# Mutations in a minibinder against a Rhodococcus YbaB/EbfC protein

The target is a YbaB/EbfC family DNA-binding protein from Rhodococcus.

Target sequence: MDSTTTEPITATAHNRAGTISVRTTDGGLPVDLRIDPRELRYGARQLADQILALNRQAALEAAVVRGEHLAAEGVPREILDRMRLPSRADLADGPAAHRRGLVR

Starting binder sequence: PPNFTFEGMLESMKAQSDKLSLKEFVIRVNMFKARILLEVKGASEEKIQEIMKKMVELKIDTPEEQKKYIEEELKK

Predicted structure:
């Protein structure tokens, strides 16, 4: 069943082992979850924690993608910042945070 | 009564993690995925809670059965 409306932007995040993955909209809504049965040996609490972390990670990536789409259409970075749309540089540690650290 | 929000289901899984058999844990995961499917299908929160409660009552425990039940309930 395909969407009859505009399809939301989504991204997928997975743990390092590739045994859990979550696909999430730029608004933070999970839309797919895959779990390798081997992960069940670690118990529900650890799985729940991983699902939450991966959902947050995927939502951030989806928001970056949305910002990139809008930037390609000519929306200036200042407006994207007011929309709380992170850049890909905002996801990277280190020198990318330098701009945020200026004054105040 | 069971709380079928994402947060409630995750908290329940965390609280019961050491007590659940593998089979019971798999059912909890399947129900979480069923909630995801209901969200994707655009169901209201009230409808989600209703359908999730019915799946527990009717012991609709596998992903294939849950997907079928959800699709049928949402076509009404």

All structures and binding outcomes here are computer predictions, not measurements.

## M13Q

M13, in the binder's first helix, only grazes the target's A44. Can a polar glutamine take its place?

Predicted affinity falls, and the starting design remains the parent, the design on which the next mutant is built. The mutant cannot be placed reliably on the target, but the loss suggests that this position prefers a nonpolar side chain.

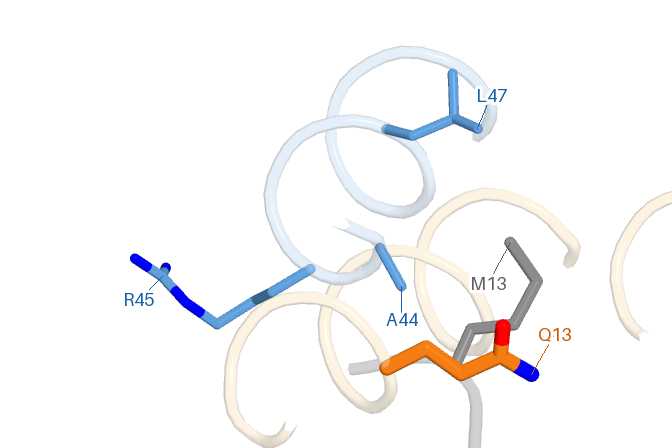
M13Q laid onto the parent's pose, with the old side chain gray, the new one orange and target residues A44, R45 and L47 blue. These views use one predicted model apiece and draw its polar contacts as dashes; the text counts only contacts that most of the models share.

## V26Q

In the binder's second helix, V26 rests against the target's L40. What does glutamine do here?

Computed binding goes up, and V26Q joins the parent. Q26 still meets L40, while binder M13 gains contact with target A48 and binder K14 gains a backbone hydrogen bond with target R45. Glutamine suits a helix better than β-branched valine does, which may let the binder settle more favorably.

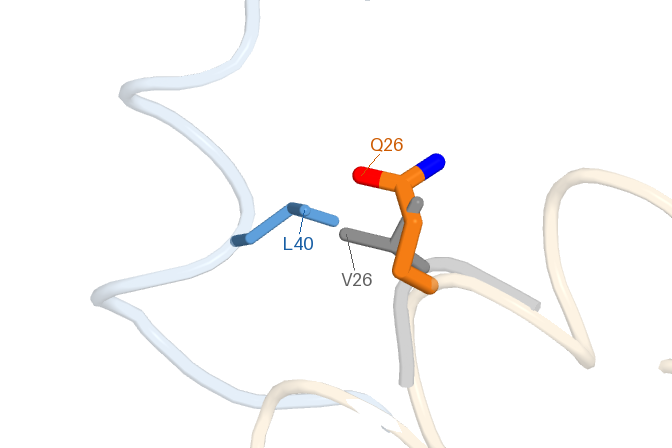
V26Q beside the target's L40.

## Q26L

Since the binder's Q26 lies against a hydrocarbon side chain, the target's L40, how does leucine compare?

The mutation is predicted to be neutral, so Q26 stays. L26 also touches L40, although binder L22 loses its contact there and binder K14 loses its backbone hydrogen bond. Glutamine's amide thus seems dispensable; the length and helix preference it shares with leucine may matter more.

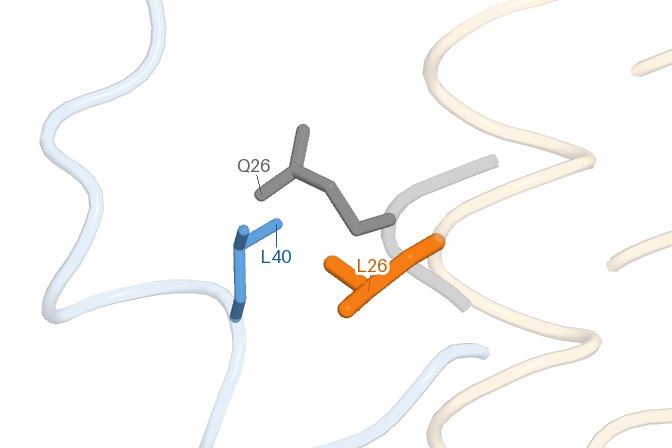
Q26L with target residue L40.

## I36L

Farther along the second helix, I36 sits against the target's P30, V31 and L33. Does it matter if the side chain's branch moves by one carbon?

The move is predicted to impair binding, and the parent keeps I36. No dependable model of the complex emerges. Because the two residues are similarly hydrophobic, shape is the likely difference.

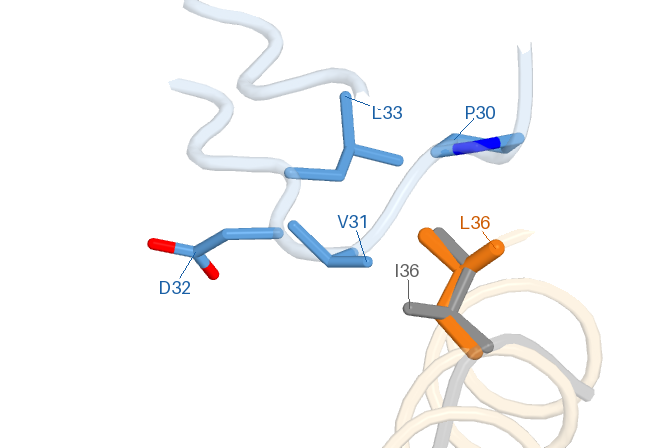
I36L near target residues P30, V31, D32 and L33.

## M13L

The binder's M13 now touches both A44 and A48 of the target. Will leucine, another nonpolar residue, serve?

Computed binding goes down, so methionine is retained. L13 reaches A44 but not A48, and the backbone hydrogen bond between binder K14 and target R45 disappears. The shorter, branched side chain probably cannot span both alanines.

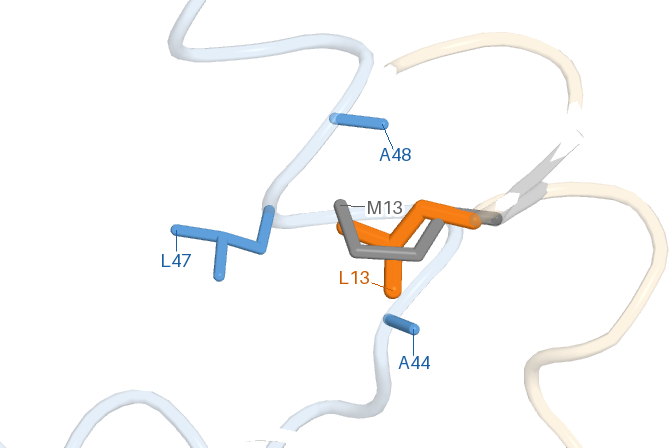
M13L alongside the target's A44, L47 and A48.

## K14M

Next door, binder K14 lies against target R45 and A48, makes the backbone hydrogen bond with R45 and forms a salt bridge with target D49. What happens with methionine, similarly slender but uncharged?

Predicted affinity falls sharply, and K14 stays. The mutant has no trustworthy bound arrangement to inspect. Methionine cannot pair with the negative charge of D49, making the missing salt bridge the likeliest cause.

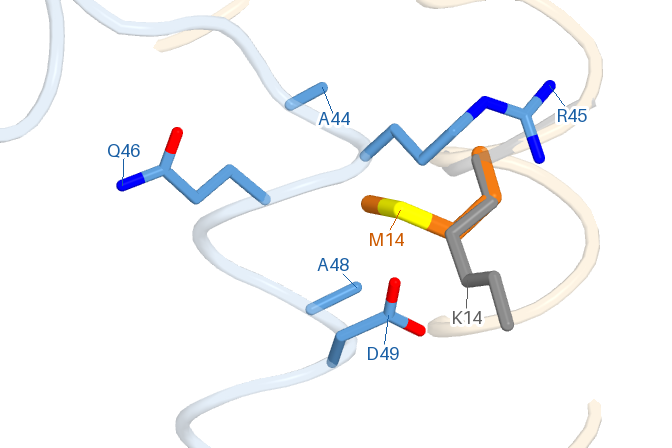
K14M laid onto the parent's pose, near target residues including R45, A48 and D49.

## M13F

How does an aromatic ring fare where the binder's M13 meets target A44 and A48?

Phenylalanine is expected to hurt binding and is not kept. Its placement is uncertain, but a rigid ring may fit poorly against this target helix. Together, the glutamine, leucine and phenylalanine mutants suggest a need for something at once nonpolar, long and flexible.

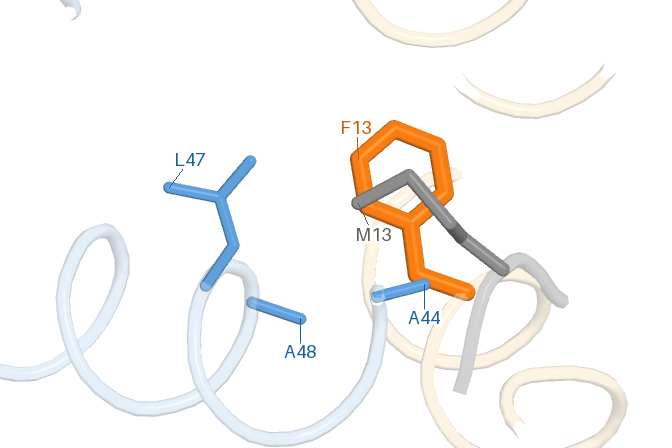
M13F with A44, L47 and A48 of the target.

## F25I

F25, in the binder's second helix, covers the target's L40, G43, A44 and L47. What follows from trading its ring for the smaller isoleucine?

Predicted affinity rises substantially, and this mutant becomes the parent. I25 keeps L40, G43 and A44, while binder M13 takes over contact with L47. Binder L22 also reaches target R41, and binder V29 reaches target I35. Glycine and alanine let a partner approach closely, so the ring may have been holding neighboring side chains away from the target.

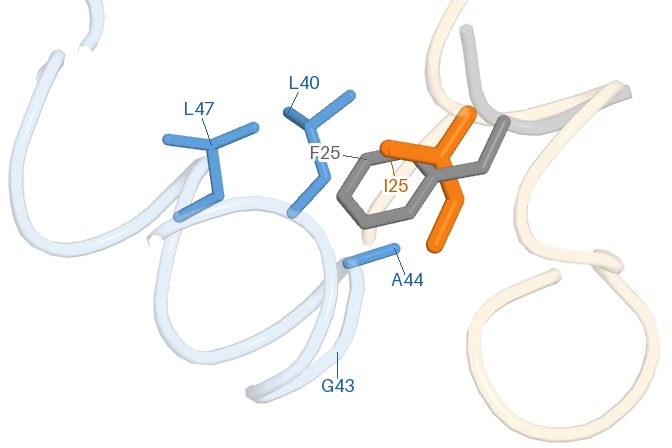
F25I among target residues L40, G43, A44 and L47.

## L22Q

Near the start of the second helix, L22 contacts the target's L40 and R41. Does this position care about polarity?

Computed binding is essentially unchanged, and L22 remains. Q22 touches the same partners, so a side chain of about this size appears sufficient, polar or not.

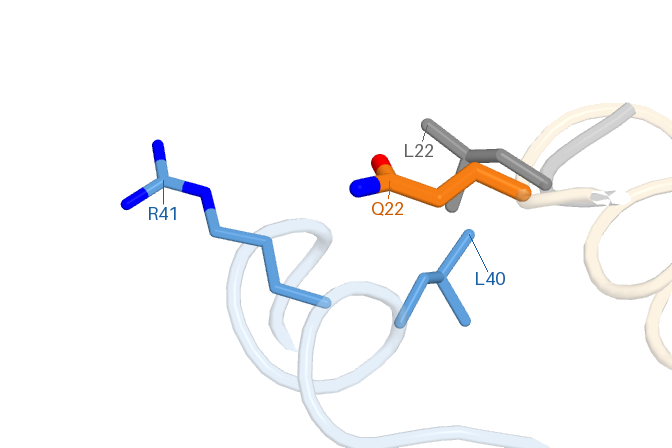
L22Q next to the target's L40 and R41.

## S17A

S17, in the binder's first helix, nestles against target A44 and R45. What is its hydroxyl worth?

Removing it is predicted to be neutral, and the parent keeps serine. A17 makes the same contacts, suggesting that the hydroxyl contributes little.

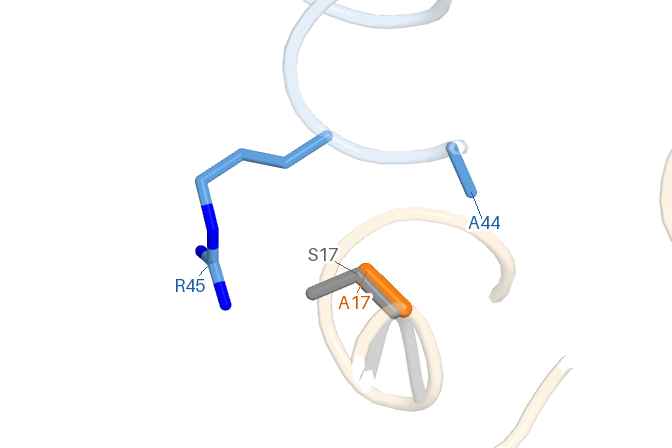
S17A facing target residues A44 and R45.

## L20A

L20 lies in the loop between the binder's first two helices and only brushes target A44. Can it be trimmed to alanine?

The trim is predicted to be deleterious, so L20 stays. A20 has no persistent contact with the target, and binder I36 loses target L33. Leucine's own faint contact hardly explains the result; it may instead help hold the binder's helices in position.

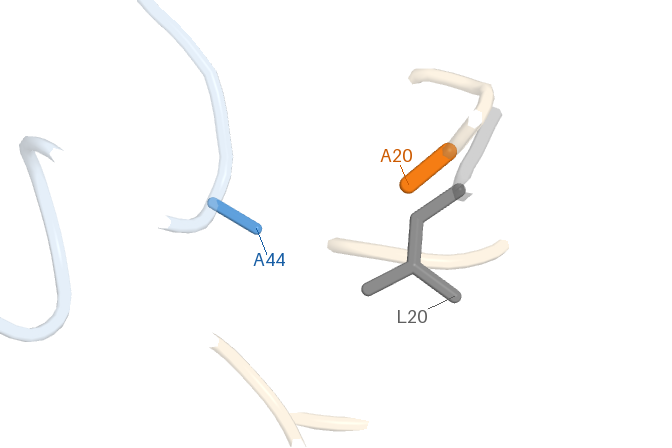
L20A near the target's A44.

## F32I

F32, in the second helix, leans on the target's L33 and I51. What does isoleucine do in place of this ring?

It is predicted to improve binding, and F32I is carried forward. Yet I32 only skims L33 and no longer reaches I51, so the contacts do not account for the gain. Perhaps less bulk lets the surrounding interface fit with less strain.

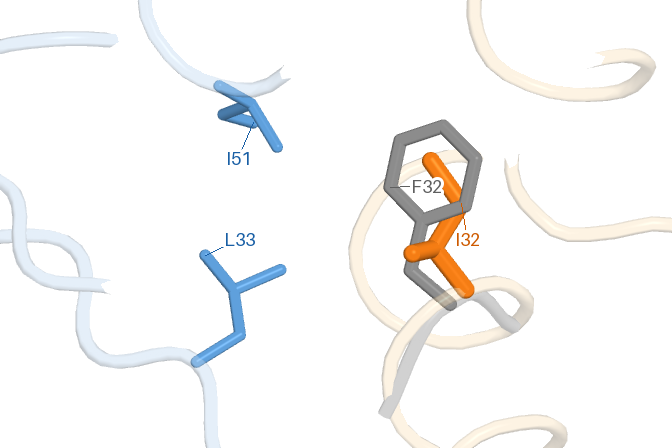
F32I with target residues L33 and I51.

## V40F

Toward the end of that helix, the binder's V40 touches target V31. Does a much larger side chain change anything?

Predicted affinity holds about level, and valine is kept. F40 finds no lasting partner on the target; binder I36 loses target P30 and L33, and binder K14 no longer rests on target R45. These losses carry no evident cost, which the contacts leave unexplained.

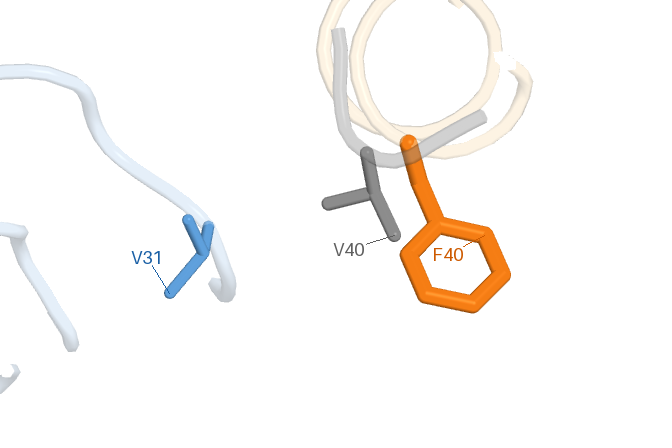
V40F and the target's V31.

## S17T

Back where the binder's S17 meets target A44 and R45, what comes of adding a methyl group to make threonine?

The mutation is expected neither to help nor to hurt, so serine stays. T17 lies against R45 and hydrogen-bonds to its backbone, but gives up A44. Serine, alanine and threonine all fare alike, implying that a hydrogen bond here offers little net benefit.

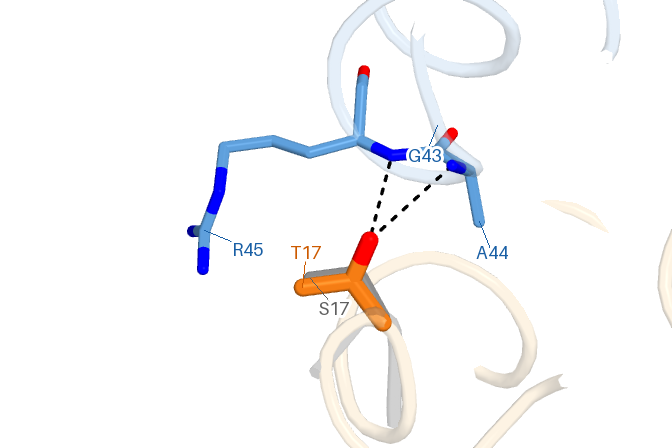
S17T beside target residues G43, A44 and R45.

## L10Y

L10, in the binder's first helix, sits on a nonpolar patch formed by target A48, I51 and L52. How does this patch receive tyrosine?

Computed binding stays about where it was, and the parent retains L10. Y10 contacts I51 and L52 but not A48. Binder S17 gains hydrogen bonds to the backbone of target A44 and R45, and binder I32 settles onto target L33, while binder F6 loses target I51 and N55. The gains and losses plausibly cancel.

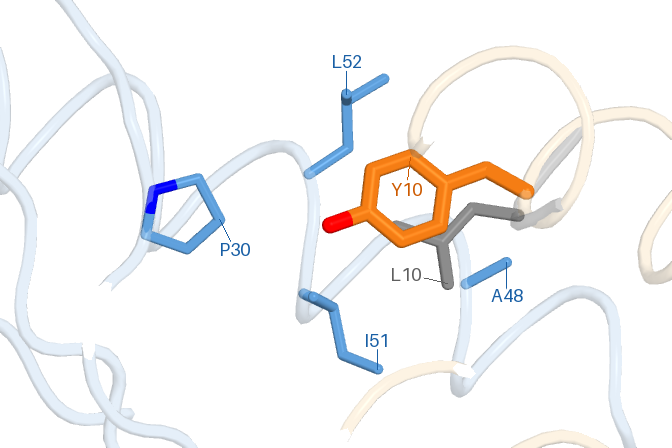
L10Y with the target's P30, A48, I51 and L52.

## E11M

The neighboring binder residue, E11, makes only glancing contact with target L52. What if nonpolar methionine replaces the charged glutamate?

Predicted affinity shows no real change, and the parent stands. M11 also just grazes L52, and binder K14 loses contact with target A48. Position 11 probably lies too far toward the rim for added hydrophobicity to count.

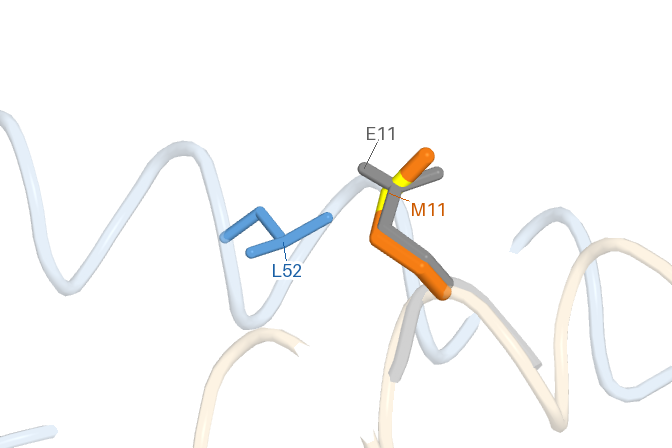
E11M near target residue L52.

## V26Q, F25I and F32I together

The best design overall carries these three mutations. Its predicted binding is far better than that of the starting design, and its interface is modelled with confidence.

Final binder sequence: PPNFTFEGMLESMKAQSDKLSLKEIQIRVNMIKARILLEVKGASEEKIQEIMKKMVELKIDTPEEQKKYIEEELKK

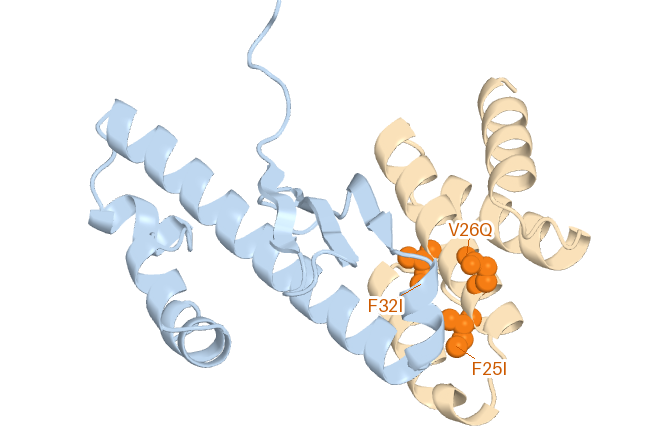
The whole final complex, with the target pale blue, the binder pale orange and the side chains of Q26, I25 and I32 as orange spheres.

What, then, does this target want from a binder? The predictions favor a mostly nonpolar face on two helices, supported by a salt bridge. On the binder's first helix, F6 and L10 cover the patch around target I51, long and flexible M13 spans target A44, L47 and A48, and positively charged K14 pairs with target D49. Small side chains suffice at position 17.

On the second helix, the predictions favor isoleucine over phenylalanine at 25, opposite target L40, G43 and A44, and at 32, near target L33. Position 26 does well with glutamine or leucine against target L40, and position 36 prefers isoleucine along target P30 to L33. Binder positions 10, 11, 22 and 40 tolerate the alternatives tried.

To preserve predicted affinity, avoid above all removing the binder's K14 or restoring the ring at 25. Also avoid phenylalanine at 32, valine at 26, leucine at 36, alanine in place of the loop's L20, and polar, branched or aromatic substitutes for M13.